Shaping an antibody against the copper chaperone CopZ

A tyrosine on a helix, just after a proline and just before a lysine, marks this site on CopZ, a copper chaperone from Picrophilus oshimae. Nearby lie an aspartate-rich loop and strands bearing both nonpolar and acidic side chains. The binder is an antibody Fv. Every structure and outcome here is a computer prediction, and none comes from a laboratory measurement.

Target, possibly one domain of the protein: MTKMKVTLKVYGMTCDDCVLHVKKGLEQVGKNVKVSIDGNASLEIDDSIDPYKIPSLEVFSGRYKAQVREIKDE

Starting Fv: VH: QVQLKESGPGLVAPSQSLSITCTVSGFSLTDLSVHWVRQPPGKGLEWLGIIYGAGAKRYDSALMSRLSISKDNSKSQVFLKMNSLQSTDTAMYYCASAFVGMFSSLEYWGQGTLVTVSA VL: DVLMTQTPLSLPVSLGDQASISCRSSQIILDVFGYDELEWYLQKPGQSPKLLIYKASERASGVPDRFSGSGSGTDFTLKISGVEAEDLGVYYCFQGQPRSSTFGGGTQLEIK

Predicted complex (target, then binder):
């Protein structure tokens, strides 16, 4: 299986607990998840997953929002 | 709304390459996922591949060694290239799209362009 | 790869009848977001396909409510209540997961 590396901008994080919550949400769909308080996030997903549906995860249904910035084939 | 139109060569000889252009109007290609689909005469629909708004691509596994999808955002054009054509590649070729992030895949379709592979 | 099997291959009906078309996938197609990525398309003679249903049961814009989709997992059904002449053509199911996207073989809806 091939993988995609997806870069996101995440809005609404104001503290370290927010970062951890978002990271756990992203780990439901990907591996090697990195989330920083400045709103930058990245993860690796299986290429059977539509990266543009990541913002529809439950973790982004409330105070946190996400936007896909970049998709790299790996 | 999104409008798509395919333009292709019509008749192509076996072993040659196919190039088809999908011209998109109404929206930026960065807002769309664009798919290629073909239909051999009298047969069913066959998905070929996708190019995402951000430019990443995926291909049907059986055809991926012969397919290439690319785009030029500034010209609003998406390109399909297929190498090593055979008569079984004769088909109506469509481009189809949806907005990125939508749960529907092929909401907007071009009219299709017929490509015949014959000596 | 996912195989999509439609039945029947041909469905003769009288106008006003209910039609029912089955689509079965070789694998569960529920995505990680909690939705079945199952879509239905109609191709009328001489025309491009048109989206009818997405997410197994959601009607696309402008699609009459006589079209309804149901099912989950591997078994999906399109029902057409009160078939009209404009409904004639070939119906395709489609599994929309990236890279593995696949059409069913089609079901021709035709007049008896």
């Amino acid at each position: 299986m091939t993988k995609m590396k997806v870069t996101l901008k995440v809005y609404g994080m104001t503290c370290d607990d927010c970062v951890l919550h978002v990271k756990k949400g992203l780990e439901q769909v990907g591996k090697n998840v990195k989330v920083s308080i400045d709103g930058n996030a990245s993860l690796e997903i299986d290429d059977s997953i539509d990266p543009y549906k990541i913002p529809s995860l439950e973790v982004f249904s409330g105070r946190y929002k996400a936007q896909v910035r970049e998709i790299k084939d790996e | 709304q999104v409008q798509l139109k395919e333009s292709g060569p019509g008749l192509v000889a076996p072993s040659q390459s196919l190039s088809i252009t999908c011209t998109v109007s109404g929206f930026s290609l960065t807002d769309l996922s664009v798919h290629w689909v073909r239909q051999p005469p009298g047969k069913g629909l066959e998905w070929l591949g996708i190019i995402y708004g951000a430019g990443a691509k995926r291909y049907d596994s059986a055809l991926m060694s012969r397919l290439s999808i690319s785009k030029d955002n500034s010209k609003s054009q998406v390109f399909l290239k297929m190498n090593s054509l055979q008569s079984t590649d004769t088909a109506m070729y469509y481009c189809a799209s949806a907005f990125v992030g939508m749960f529907s895949s092929l909401e907007y379709w071009g009219q299709g362009t017929l490509v015949t592979v014959s000596a | 790869d996912v195989l999509m099997t439609q039945t029947p291959l041909s469905l003769p009906v009288s106008l006003g009848d209910q039609a029912s078309i089955s689509c079965r996938s070789s694998q569960i197609i529920l995505d990680v977001f909690g939705y079945d990525e199952l879509e239905w398309y109609l191709q009328k003679p001489g025309q491009s396909p048109k989206l009818l249903i997405y997410k197994a049961s959601e009607r696309a814009s402008g699609v009459p409510d006589r079209f309804s989709g149901s099912g989950s997992g591997t078994d999906f059904t399109l029902k057409i209540s009160g078939v009209e002449a404009e409904d004639l053509g070939v119906y395709y199911c489609f599994q929309g997961q990236p890279r593995s996207s696949t059409f069913g073989g089609g079901t021709q809806l035709e007049i008896k």

Binder residues carry H: for the heavy chain or L: for the light, and unprefixed residues belong to the target, so H:Y52 and Y52 are different tyrosines. Antibody numbering runs sequentially along each chain. Each design is compared with the parent, the best design so far, which is initially the starting Fv.

1. Do H:R58E and L:V32I together help, hurt or make no difference? They are predicted to hurt, and the parent stays. H:R58, in CDR-H2, lies against M4 and forms salt bridges with D47 and D73, while L:V32, in CDR-L1, touches V29 and I49. The variant cannot be placed reliably on the target, so its contacts are unknown. A glutamate facing aspartates could well be repelled, but the bulkier isoleucine may share the blame.

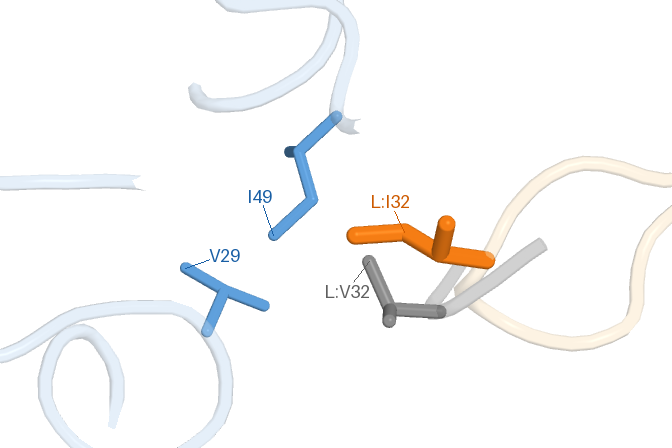
L:V32I near V29 and I49, with the old side chain in gray, the new one in orange and target residues in blue. The close-ups each come from a single predicted structure, whose polar contacts are dashed; some don't hold up in repeat predictions, and the text doesn't count them.

2. How does a design with H:G53K and L:P98Y compare with the parent? It probably underperforms, and both swaps are dropped. H:G53, in CDR-H2, only grazes Y52, and L:P98, in CDR-L3, rests on the loop residues S48, I49 and D50. No dependable binding arrangement emerges for the variant. Both swaps put a large side chain in place of a compact residue, so crowding at either position is plausible.

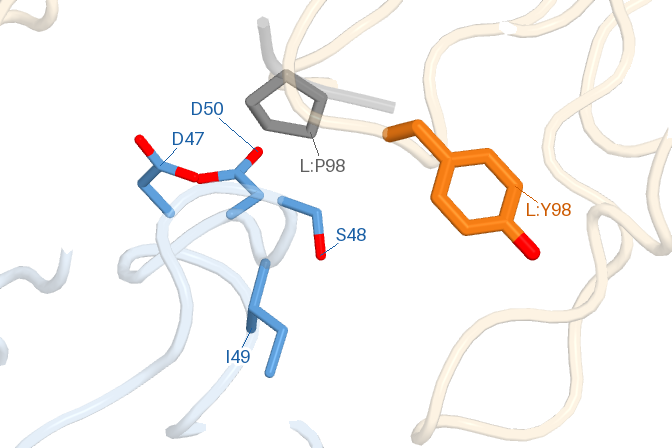
L:P98Y near D47, S48, I49 and D50, with the variant laid onto the earlier design's pose.

3. Would the H:M102S variant outcompete the parent for the target? Yes, plausibly it would, and it becomes the new parent. This CDR-H3 position only brushes K53, as either methionine or serine, so the contacts do not explain the gain. A small polar residue may simply suit the loop better than a long, greasy one with little to bury itself against.

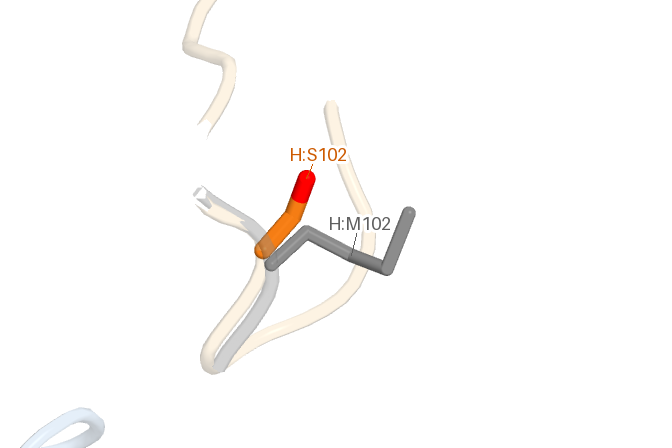
H:M102S, with no target residue close enough to be drawn.

4. Is L:P98S helpful, harmful or neutral? Harmful, by prediction, so proline stays. In this parent the CDR-L3 proline lies against S48 and D50, and with serine the Fv's position on the target becomes uncertain. Serine is small, so crowding is an unlikely cause. Since design 2 also lost this proline, a reasonable inference is that its ring holds the loop in shape and supplies a close-fitting surface.

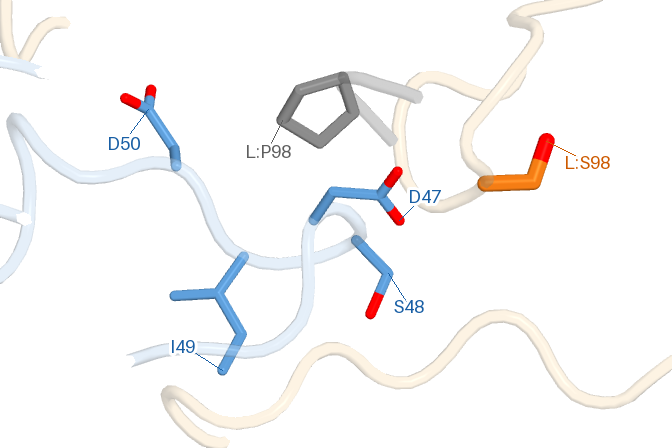
L:P98S near D47, S48, I49 and D50, with the variant laid onto the earlier design's pose.

5. How does H:Y52L affect the binder? It probably matches the parent, which is kept. The CDR-H2 tyrosine sits against P51, Y52 and I71, whereas leucine only skims them. The thinner contact carries no evident cost, which suggests that tyrosine's ring and hydroxyl offer little here beyond what another nonpolar side chain can give.

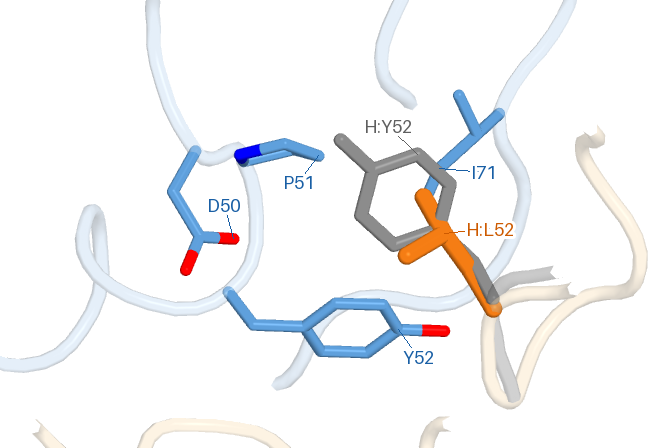
H:Y52L near D50, P51, Y52 and I71.

6. Would a design with H:S33H and H:A56I outcompete the parent? Yes, it is predicted to, and both swaps are carried forward. In CDR-H1, the serine has no lasting contact, while H:H33 hydrogen-bonds to D50 and leans on Y52. In CDR-H2, H:I56 meets I71 as the alanine did, with more nonpolar surface to offer. H:R58 loses touch with M4. Histidine suits a spot between a carboxylate and an aromatic ring, but neither swap is tested alone, so the credit belongs to the pair.

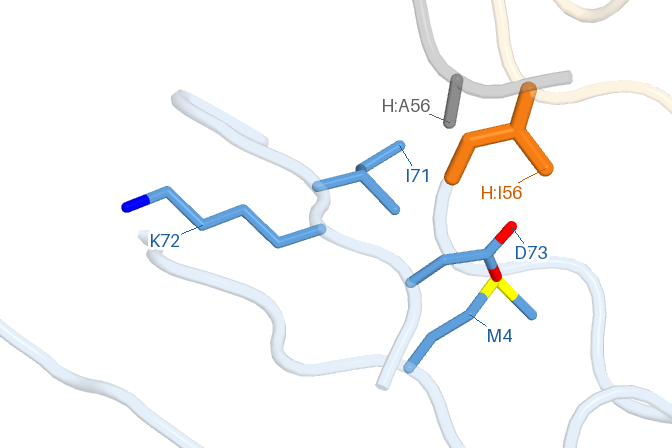
H:A56I near M4, I71, K72 and D73.

7. Does H:G53A help, hurt or change nothing? It is expected to hurt, and glycine stays. The added methyl group turns a glancing touch on Y52 into a firmer contact, so extra contact is no guarantee of a better design. This part of CDR-H2 may need glycine's backbone freedom or its lack of bulk, which would also fit the lysine result in design 2.

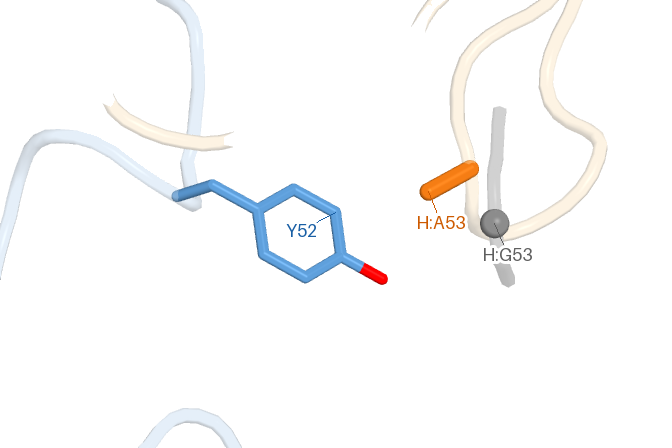
H:G53A beside the target's Y52.

8. How do H:I56E and H:R58Y fare against the parent? They probably underperform by a wide margin, and neither is kept. In the parent's CDR-H2, H:I56 covers I71 and H:R58 pairs with D47 and D73. The variant has no trustworthy predicted placement. It trades a nonpolar contact for an acid near an already acidic surface, and also removes the positive charge that complemented that surface. Either change could account for the drop.

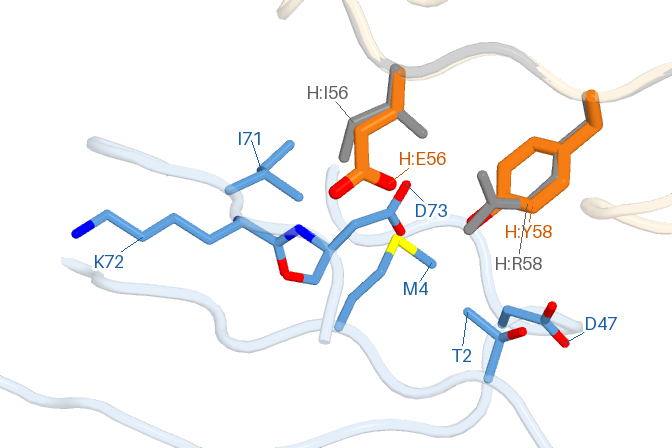
H:I56E and H:R58Y near M4, D47, I71 and D73, with the variant laid onto the earlier design's pose.

9. Would the H:G101N variant outcompete the parent? Plausibly not: they look evenly matched, and the parent stays. The CDR-H3 glycine lightly touches Y52 and K53, and asparagine lightly touches only K53. That lysine gains a backbone hydrogen bond with H:S102 but loses its salt bridge with L:E37. The exchange of polar partners may roughly cancel out.

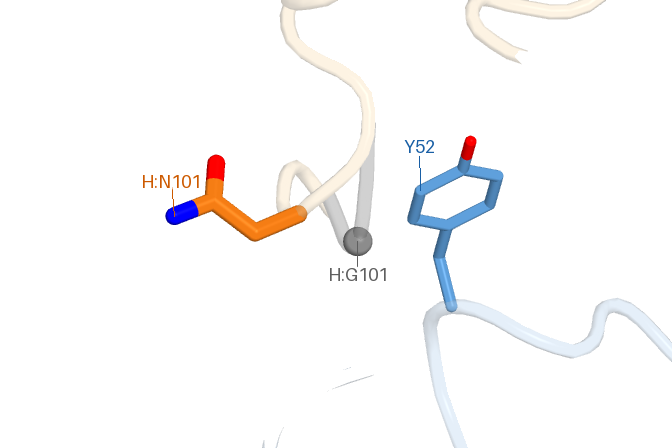
H:G101N beside the target's Y52.

10. Is H:V100M a help, a hindrance or neutral? A predicted hindrance, so it is dropped. Valine and methionine both contact Y52 from CDR-H3. Elsewhere, L:F33 picks up V29 while H:Y52 loses P51. The longer, more flexible methionine may nudge the Fv out of its fit around the helix, suggesting that this position prefers something compact.

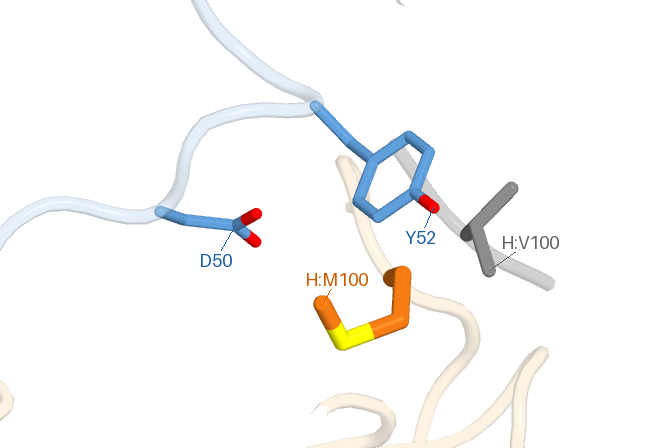
H:V100M near D50 and Y52.

11. How does H:Y52W compare with the parent? It probably outperforms it, and becomes the new parent. The CDR-H2 tyrosine here contacts P51 and Y52, while tryptophan spans those residues plus M4 and I71. L:P98 also gains contact with I49. In exchange, the H:H33 hydrogen bond to D50, the H:R58 salt bridge to D47 and L:R99's close fit against D47 are lost. The broad indole seems to outweigh these losses by covering a nonpolar patch from helix to strands, more fully than tyrosine or leucine can.

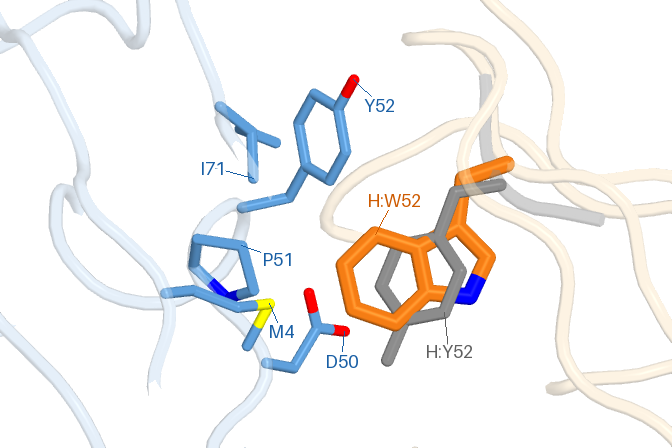
H:Y52W near M4, D50, P51, Y52 and I71.

12. Would the H:I56R variant outcompete the parent? No, plausibly it would lose, and isoleucine stays. Arginine leaves I71, lies along M4 and forms salt bridges with D47 and D73, and H:H33 regains its bond to D50. However, H:W52 shifts from Y52 and I71 toward I49 and D50, and H:H33 also leaves Y52. The new charge pairs apparently come at the cost of more valuable nonpolar contacts. With design 8, this suggests that charge of either sign suits this CDR-H2 position poorly.

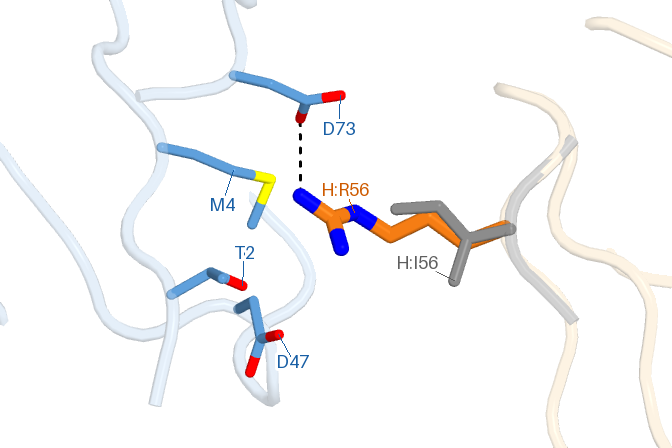
H:I56R near T2, M4, D47 and D73, with the old binder laid onto the new pose.

13. Does H:A54L help, hurt or leave things level? It is predicted to help, and is carried forward. The CDR-H2 alanine makes a backbone hydrogen bond to Y52 and touches I71. Leucine keeps both and also nestles against Y52 and E70, while H:S102 gains a backbone hydrogen bond with K53. The larger side chain likely fills space between the helix and the strand without disturbing the backbone's grip.

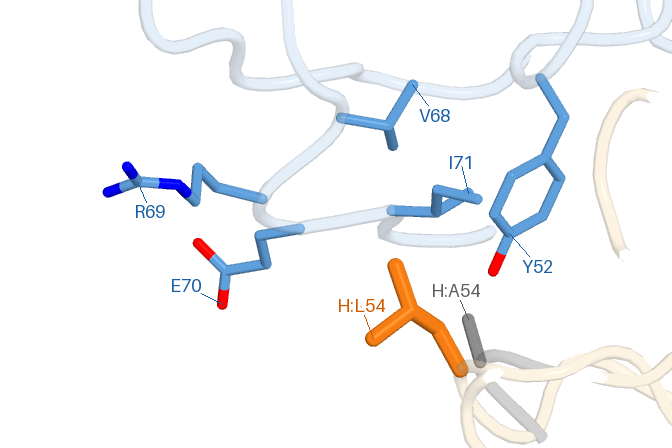
H:A54L near Y52, V68, R69, E70 and I71.

14. How does a design with H:V100P, H:S104R and L:E37P compare with the parent? It probably outperforms it, and all three swaps are kept. In CDR-H3, H:P100 preserves valine's contact with Y52, and position 104 has no consistent target contact before or after. In CDR-L1, L:E37 no longer engages the target steadily in this parent, and L:P37 just grazes K53. That lysine gains a salt bridge with L:D31 and loses its hydrogen bond with H:S102. The prolines may stiffen their loops, and proline is compact where methionine was long, but no single swap can be credited.

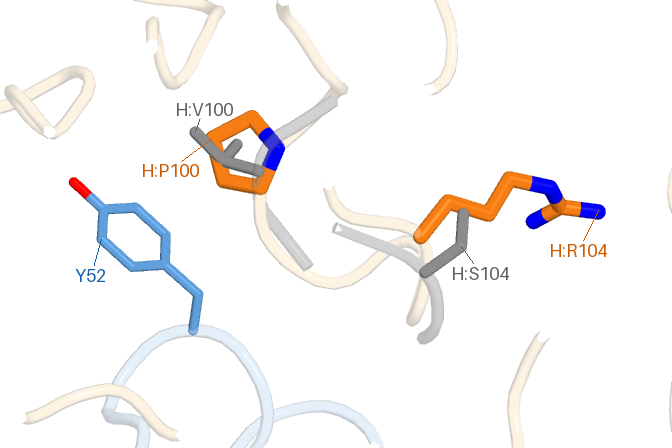
H:V100P and H:S104R, with the target's Y52.

15. Would the H:W52F variant outcompete the parent? No, it is predicted to lose by a wide margin, so tryptophan stays. Phenylalanine keeps P51 and Y52 but no longer reaches M4 or I71, and L:R99 settling against D47 does not make up for it. An aromatic ring alone is evidently not enough at this CDR-H2 position. Taken with the tyrosine and leucine results, this points to the indole's reach as the advantage.

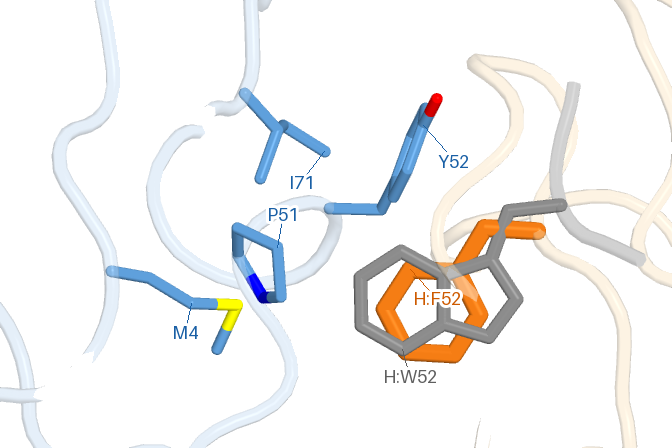
H:W52F near M4, P51, Y52 and I71.

The best design overall is design 14, which is predicted to be far better than the start and has a confidently modelled interface. It carries H:S33H, H:Y52W, H:A54L, H:A56I, H:V100P, H:M102S, H:S104R and L:E37P.

Final Fv: VH: QVQLKESGPGLVAPSQSLSITCTVSGFSLTDLHVHWVRQPPGKGLEWLGIIWGLGIKRYDSALMSRLSISKDNSKSQVFLKMNSLQSTDTAMYYCASAFPGSFRSLEYWGQGTLVTVSA VL: DVLMTQTPLSLPVSLGDQASISCRSSQIILDVFGYDPLEWYLQKPGQSPKLLIYKASERASGVPDRFSGSGSGTDFTLKISGVEAEDLGVYYCFQGQPRSSTFGGGTQLEIK

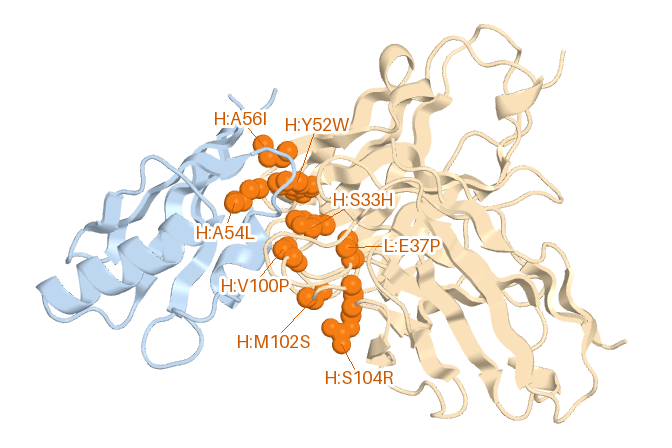
The whole final complex, with the target in pale blue, the binder in pale orange and the side chains that differ from the start as orange spheres.

For this target, the predictions favor broad nonpolar coverage of Y52 and the neighboring patch of M4, P51 and I71. That means tryptophan at H:52, leucine at H:54 with its backbone hydrogen bond to Y52, and an uncharged, aliphatic residue such as isoleucine at H:56. H:H33 and a compact residue at H:100 complete the surroundings of Y52. Glycine is preferred at H:53, serine over methionine at H:102, and proline at L:98 against the S48 to D50 loop.

Around this core, the final model matches charge with charge: H:R58 with D73, L:R99 with D46 and D47, and L:D31 with K53. L:V32 and L:F33 cover I49, with the phenylalanine extending to K53, I54 and L57, and H:F103 lies against K53 and S56. Most of these outer contacts are not tested individually, so their importance is less certain.

The predictions argue against a smaller ring at H:52, a side chain at H:53, a long one at H:100 and replacing L:P98. They also discourage acids facing D47 and D73, though that evidence comes from combined swaps, and salt bridges gained by pulling the binder away from Y52 and I71.